Mutations in an antibody Fv against PduU

The target was the propanediol utilization protein PduU from Peptoniphilaceae.

Target sequence: MKKLKRTIQEGVPAKQITMLHLIASPDPVLYQKVLIDPKRALGIINMSPWEGAIIAADLADKAAPIEIKLVDRFKGVVFIQGDRDSVYTALDRVRRVFDSDYGYTVPSVTES

Starting Fv, with VH and VL each numbered sequentially: VH: EVQLVQSGAEVKKPGESLKISCKGSGYTFTDYMIGWVRQMPGKGLEWMGIILPGWDYSRYSPSFQGQVTISADKSITTAYLQWSSLKASDTAMYYCARDNTRTGSNGLDLWGQGTLVTVSS VL: DIVMTQTPLSSPVTLGQPASISCRSSQSLENYFGDQWLSWLQQRPGQPPRLLIYEASNRFSGVPDRFSGSGAGTDFTLKISRVEAEDVGVYYCMQVLKLPITFGGGTKVEIK

Computed backbone of the complex, before any changes:
Amino acid sequence: MKKLKRTIQEGVPAKQITMLHLIASPDPVLYQKVLIDPKRALGIINMSPWEGAIIAADLADKAAPIEIKLVDRFKGVVFIQGDRDSVYTALDRVRRVFDSDYGYTVPSVTES
Amino acid sequence: EVQLVQSGAEVKKPGESLKISCKGSGYTFTDYMIGWVRQMPGKGLEWMGIILPGWDYSRYSPSFQGQVTISADKSITTAYLQWSSLKASDTAMYYCARDNTRTGSNGLDLWGQGTLVTVSS
Amino acid sequence: DIVMTQTPLSSPVTLGQPASISCRSSQSLENYFGDQWLSWLQQRPGQPPRLLIYEASNRFSGVPDRFSGSGAGTDFTLKISRVEAEDVGVYYCMQVLKLPITFGGGTKVEIK
Repeated sequence: MKKLKRTIQEGVPAKQITMLHLIASPDPVLYQKVLIDPKRALGIINMSPWEGAIIAADLADKAAPIEIKLVDRFKGVVFIQGDRDSVYTALDRVRRVFDSDYGYTVPSVTES
Repeated sequence: EVQLVQSGAEVKKPGESLKISCKGSGYTFTDYMIGWVRQMPGKGLEWMGIILPGWDYSRYSPSFQGQVTISADKSITTAYLQWSSLKASDTAMYYCARDNTRTGSNGLDLWGQGTLVTVSS
Repeated sequence: DIVMTQTPLSSPVTLGQPASISCRSSQSLENYFGDQWLSWLQQRPGQPPRLLIYEASNRFSGVPDRFSGSGAGTDFTLKISRVEAEDVGVYYCMQVLKLPITFGGGTKVEIK
């Protein structure tokens, strides 16, 4: 899967969200560079082209009561936290809008 | 040639409106962001905000939110900065700069020549 | 907002001698992936800024190798190994980790 993505993206990045993932009980030791509250769910968004992370963060914040923990426009990464249902709602809103309005290839929201 | 070319110097009075432009050429305009940077006379640099022309989405520094409008017309590869009512304190040099997230350079890697705006009361 | 503090404010230098400029940020500029999102700009008299160094230590295209950047976290340095007449101008550090982008106050390099 990662090799296929790299091959497709050489030269011109395809519009895709590569990850929409919810971690119900995140381990702060695994995310040391971002201050993670272990009592709240963690949502992770990854995408290409990477500046779409700015848009995704805005959509997520407007969709549900969550906190933006990280926006990296150079790597296409967004971290969000909130209660589990709010994080799921935010991730699903990002998925739907990027699919319907921006023409991205999008995955299902996954959870661990 | 990859470049950003800005509109010419402006001399205005307080209360007047103004729209200055920044035309990108030699690259795919909608693949990059355009930021606006203010430099008041004899002072340093202040980031005002960005536009993502491919997304028709703009975001402002808190200091400039509500003070200016950033927009773009991607059909002519041009970004704009505009004021509805200029103040004397808006006297400054205004730069546009490409915010590049691609490999080989990151951040504001291409700058326009600047537009001097003078607002005299 | 991330506050950027530059020293010195003015650096008068004899032609052919080195110059060193320091930049400190109020927050670490290291992103989740270990990149250092600090850039250096040069503004020659009467000219727009231009990019010299990105990711703390990478020279931008066309920048002479007498310019070098170093540092990590909150402390960064720009060095000019042998100052030439064309190096006169104001140098700014710039953080691009978070929006709003913020700049140091500038360091004027001049020939004494």

All structures were generated by a model, and all effects on binding were predicted from them rather than measured.

The first mutant carried VL F33G, which was predicted to be strongly affinity-reducing relative to the starting Fv, the initial baseline. The phenylalanine in CDR-L1 had rested against target K75 and V77, and with glycine the complex could not be modelled reliably. Losing the ring probably uncovered the valine and the hydrocarbon stem of the lysine, and glycine may also have loosened the loop.

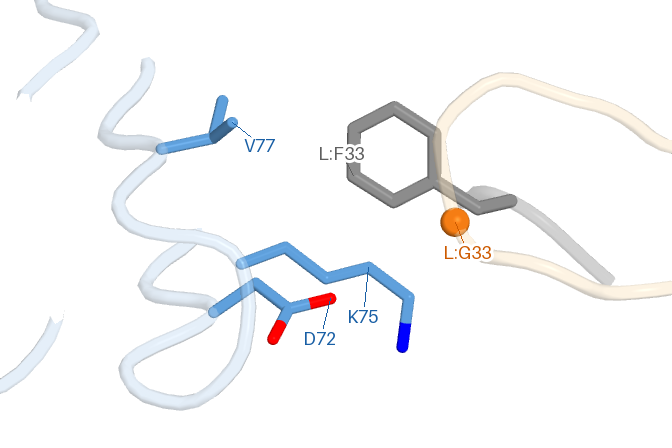
VL F33G beside target D72, K75 and V77, with the old side chain in gray, the new residue in orange and target residues in blue. Each close-up shows one of several predicted models, with close polar atoms joined by dashes; a bond that most other predictions lack is treated as absent in the text.

Next came VL Y32N; relative to the baseline, predicted binding deteriorated sharply. This CDR-L1 tyrosine had lain against a hydrophobic patch formed by target Y31, V34, L70 and F79. The mutant had no dependable binding mode, plausibly because asparagine was too short and polar to cover that surface. Tyrosine stayed.

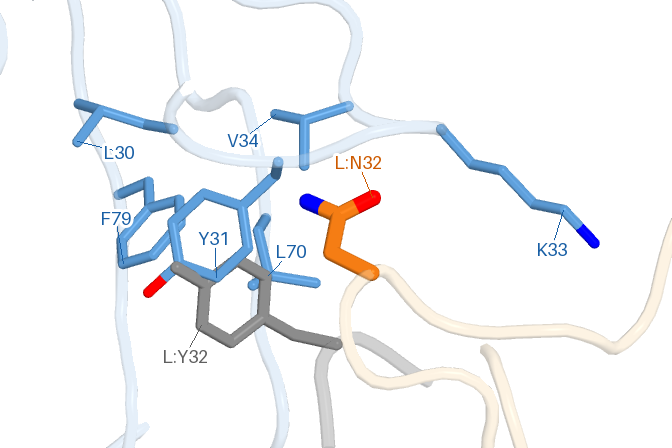
VL Y32N among target L30, Y31, K33, V34, L70 and F79.

For VL D35A, the computed binding outlook was strongly negative. The aspartate, also in CDR-L1, had formed a salt bridge with target K75. Alanine had no charge to offer the lysine, which may explain why the model could no longer place the Fv with confidence. The baseline was unchanged.

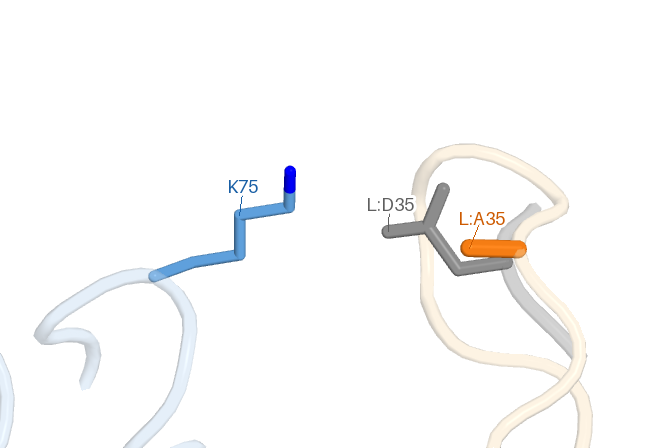
VL D35A near target K75, with the mutant laid onto the baseline's pose.

VH Y57W, in CDR-H2, was predicted to be strongly affinity-reducing. The tyrosine had leaned on I54, I55 and D58 of a target helix, whereas the mutant's placement was uncertain. Although both side chains are aromatic, the broader indole may not have fitted against the helix. The mutation was dropped.

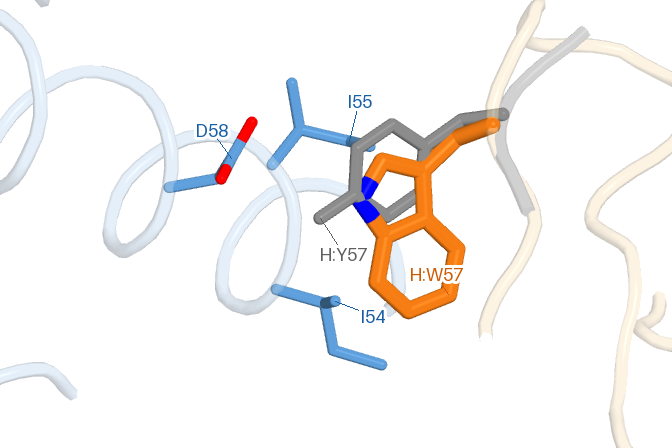
VH Y57W against target I54, I55 and D58.

The next mutant returned to CDR-L1 with VL N31S; relative to the baseline, predicted binding improved. Asparagine had made a hydrogen bond to target D72, while serine only grazed target K33 and D72. However, nearby VL F33 gained packing against that same aspartate. The smaller residue may have let the ring settle closer, a gain that apparently outweighed the lost hydrogen bond. This mutant became the baseline.

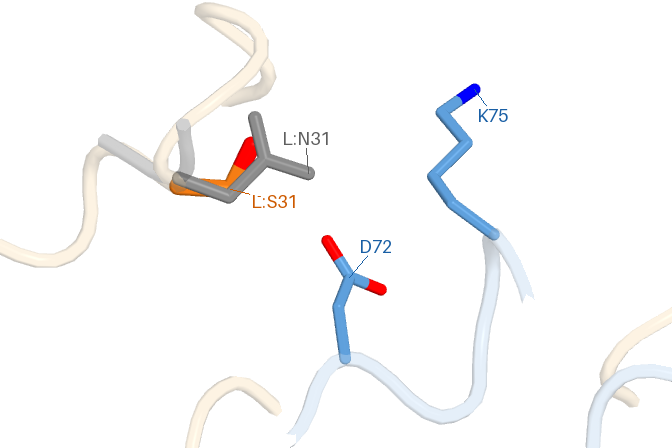
VL N31S with target D72 and K75.

For VH R102L, the modelled binding outlook was strongly negative. The CDR-H3 arginine had formed a salt bridge with E51 in a target helix, and no trustworthy complex emerged with leucine. A shorter, uncharged side chain presumably deprived the glutamate of its charged partner. Arginine was retained.

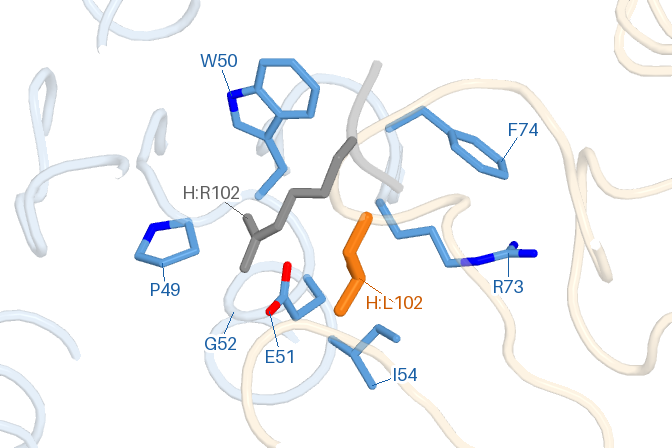
VH R102L laid onto the baseline's pose, near target P49, W50, E51, G52, I54, R73 and F74.

The neighboring mutation VH T101K was predicted to reduce affinity greatly. Threonine had done two jobs, hydrogen bonding to target E51 and nestling against target R73 and F74. The lysine mutant could not be positioned reliably. Lysine might seem a good partner for the glutamate, but it was probably too long for this spot and would have brought positive charge close to the target arginine. It was not kept.

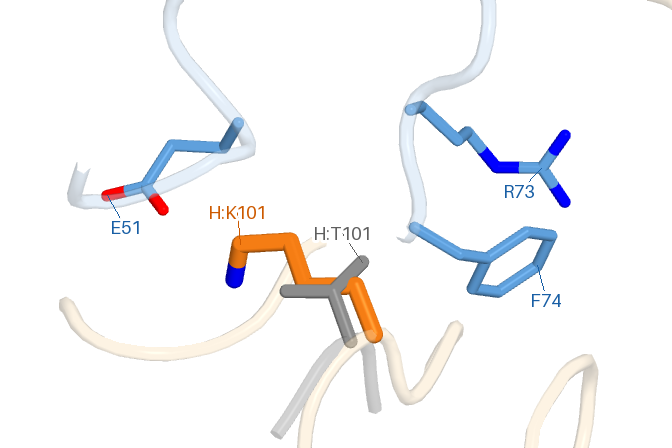
VH T101K beside target E51, R73 and F74.

Further along CDR-H3 came VH N106P; compared with the baseline, computed binding improved. Both asparagine and proline lay against target F74. Elsewhere, VH M33 gained packing with target I54 and VH T101 with target E51, while VL Y32 lost a backbone hydrogen bond to target K33. Proline's nonpolar ring may have suited the phenylalanine better, and its restricted backbone may have steadied the loop. The baseline now carried VL N31S and VH N106P.

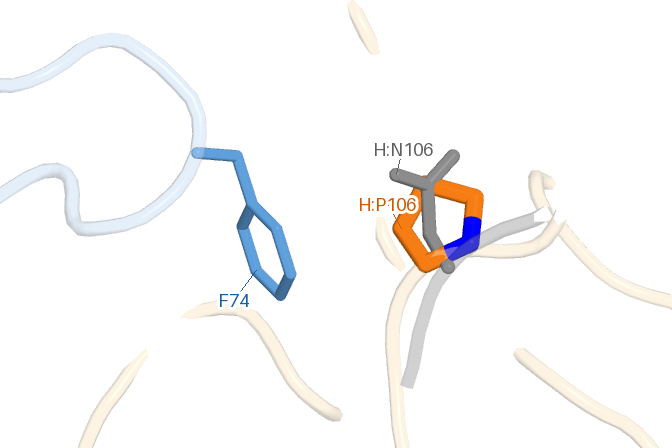
VH N106P next to target F74.

VL F33G was then tried on this new baseline, and its predicted binding outlook was strongly negative. By now the phenylalanine contacted target D72 as well as K75 and V77, and removing it again left the binding mode unresolved. The two accepted mutations evidently could not compensate for the missing ring, and phenylalanine stayed.

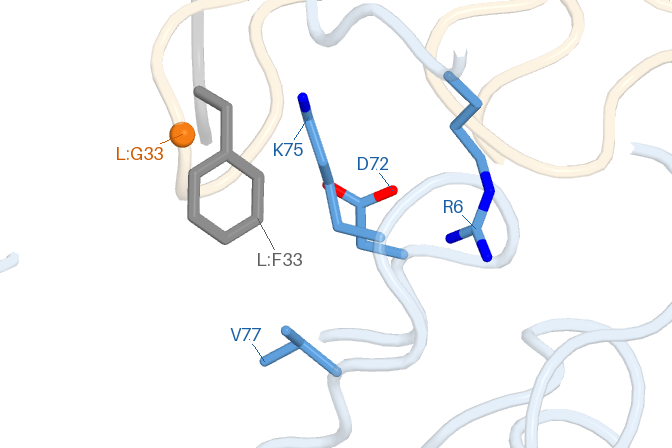
VL F33G with target R6, D72, K75 and V77.

VH W55N, in CDR-H2, was computed to be strongly affinity-reducing. Tryptophan had spread across target G52, I55, F98, Y102 and Y104, a largely nonpolar surface rich in aromatic rings. With asparagine the model found no convincing arrangement, probably because a small amide could replace little of that packing. The baseline stood.

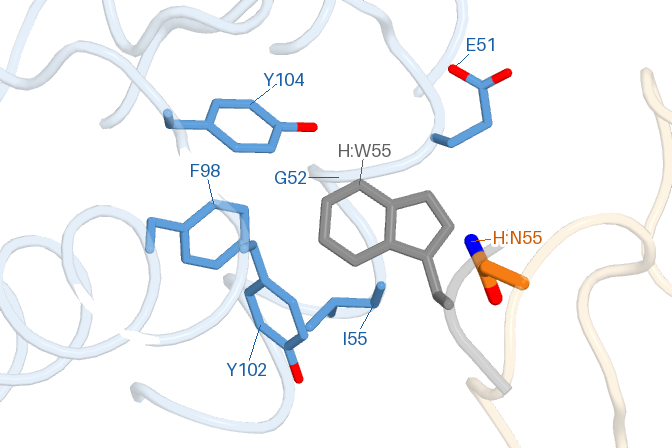
VH W55N among target E51, G52, I55, F98, Y102 and Y104.

In CDR-L3 came VL V96A; relative to the baseline, predicted binding deteriorated greatly. Valine had made a backbone hydrogen bond to target R73 and pressed against target F74, and the mutant gave no reliable complex. Alanine could in principle make the same backbone bond, so the likelier cause was the loss of the branched side chain beside the phenylalanine. Valine was kept.

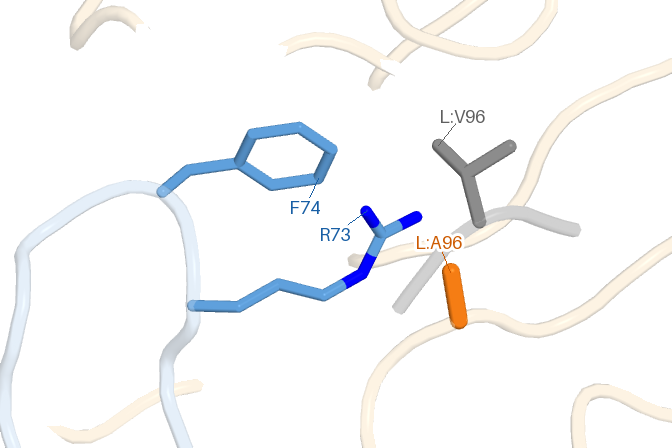
VL V96A beside target R73 and F74.

For the adjacent VL L97E, the computed binding outlook was negative. Leucine and glutamate alike only brushed target V71 and R73, so the new charge earned no salt bridge. In the mutant, VL D35 also sat close to target D72. Repulsion between those two aspartates may have contributed, though the direct contacts at the mutated position explained little. The mutation was set aside.

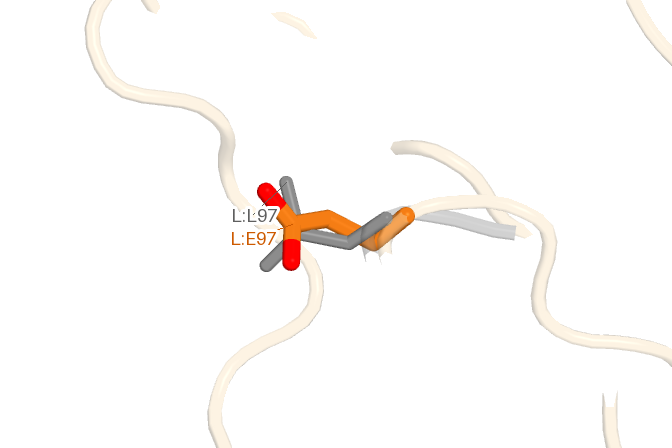
VL L97E, with no target residue close enough to be drawn.

VL S31G was predicted to be strongly affinity-reducing. Serine had lightly touched target K33 and D72, and glycine kept only the faint contact with the lysine. VL Y32 regained its backbone hydrogen bond to target K33, but VL F33 lost its packing on target D72. Small size alone therefore did not seem to explain serine's advantage, and glycine may have left CDR-L1 too flexible to hold the ring in place. Serine remained in the baseline.

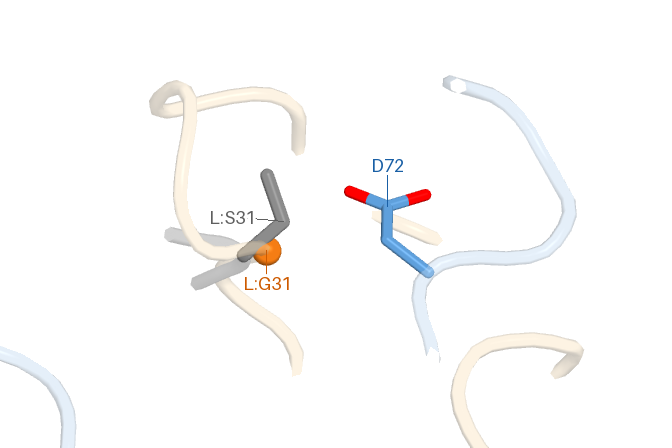
VL S31G near target D72.

Next was VL I101F in CDR-L3; against the baseline, modelled binding fell steeply. Isoleucine had only just reached target R73, and with phenylalanine the Fv's placement became uncertain. So slight a contact did not account for so large an effect, although the bulkier ring may have crowded neighboring residues of the Fv. Isoleucine stayed.

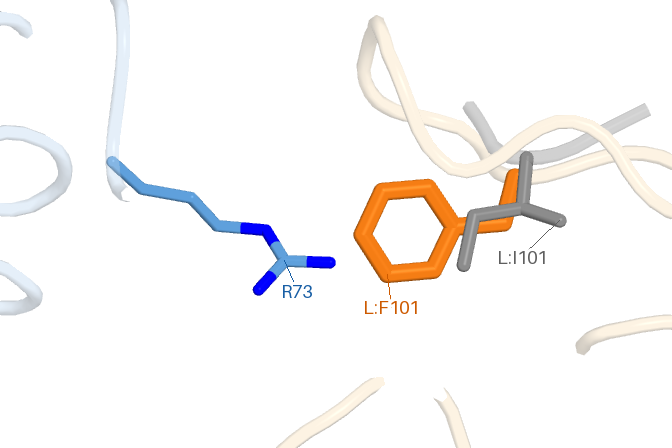
VL I101F near target R73.

For VH D99R, the predicted binding outlook was strongly negative. This CDR-H3 aspartate had formed a salt bridge with target R73, and the mutant yielded no credible binding mode. Reversing the charge probably turned attraction into repulsion while forcing a much longer side chain into the same space. The baseline did not change.

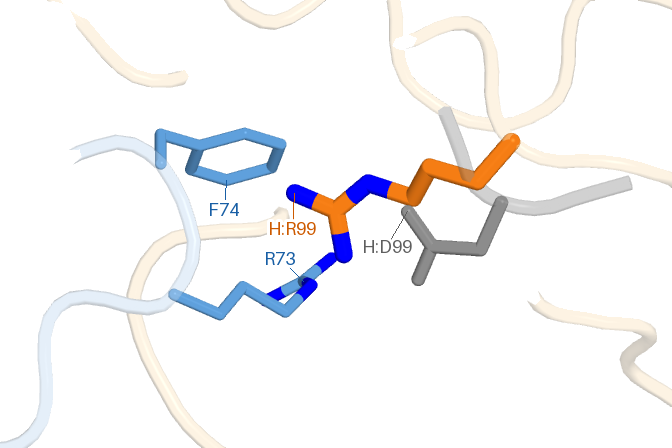
VH D99R laid onto the baseline's pose, beside target R73 and F74.

VH W55Y was predicted to be affinity-enhancing. Tyrosine kept tryptophan's packing against target I55, Y102 and Y104, gave up the contacts with target G52 and F98, and added a hydrogen bond to target Y104. Taken with the asparagine mutant, this suggested that the position needed an aromatic ring, and that a smaller ring with a well-placed polar group could outperform a larger one. The mutation joined the baseline.

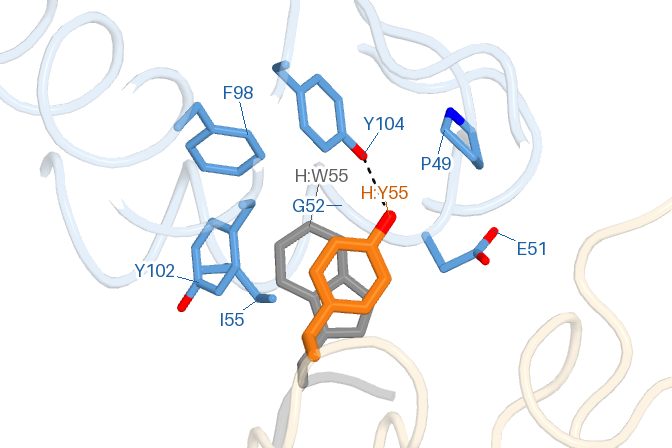
VH W55Y among target P49, E51, G52, I55, F98, Y102 and Y104.

VL S31N restored the starting residue at that position; relative to the baseline, predicted binding deteriorated. Asparagine replaced serine's light contacts with a hydrogen bond to target D72, and VH R102 gained packing against target P49, but VL F33 lost its contact with target D72. Of the three residues tried at VL position 31, only serine supported that ring contact, which may be why it ranked highest. Serine was kept.

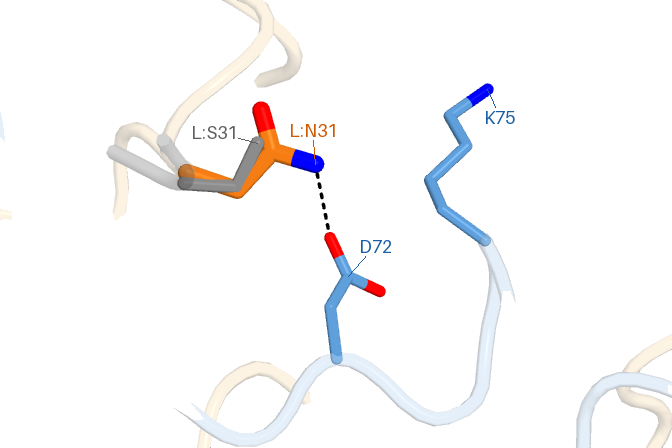
VL S31N with target D72 and K75.

The best design overall combined VL N31S, VH N106P and VH W55Y. Its predicted binding was far better than that of the starting Fv, and its interface was modelled with confidence.

Final Fv: VH: EVQLVQSGAEVKKPGESLKISCKGSGYTFTDYMIGWVRQMPGKGLEWMGIILPGYDYSRYSPSFQGQVTISADKSITTAYLQWSSLKASDTAMYYCARDNTRTGSPGLDLWGQGTLVTVSS VL: DIVMTQTPLSSPVTLGQPASISCRSSQSLESYFGDQWLSWLQQRPGQPPRLLIYEASNRFSGVPDRFSGSGAGTDFTLKISRVEAEDVGVYYCMQVLKLPITFGGGTKVEIK

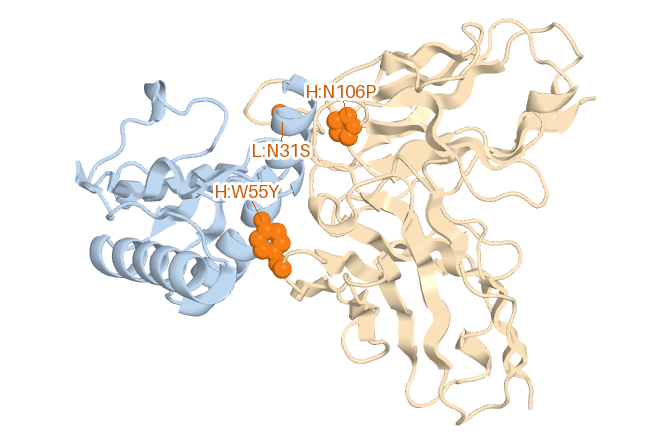
The whole final complex, with the target in pale blue, the Fv in pale orange and the side chains that differ from the start as orange spheres.

Taken together, the predictions favored a binder that laid aromatic rings on the target's nonpolar surfaces. In VL, Y32 covered target V34, L70 and F79, while F33 lay across target D72, K75 and V77. In VH, Y55 met target I55, Y102 and Y104, and Y57 met target I55 and D58, with each tyrosine also making a hydrogen bond in the final model. Around target F74, the predictions preferred compact side chains with some nonpolar surface, namely VH T101, VH P106 and VL V96. At VL position 31 they favored serine, apparently for its effect on the nearby phenylalanine.

They also favored keeping opposite charges paired: VH D99 with target R73, VH R102 with target E51, and VL D35 with target K75. The changes to avoid, by these predictions, were removing or reversing those charges, trading an interface ring for a small residue, trimming VL V96, putting glycine at VL position 31 or 33, introducing glutamate at VL L97, and adding bulk at VH Y57, VH T101 or VL I101.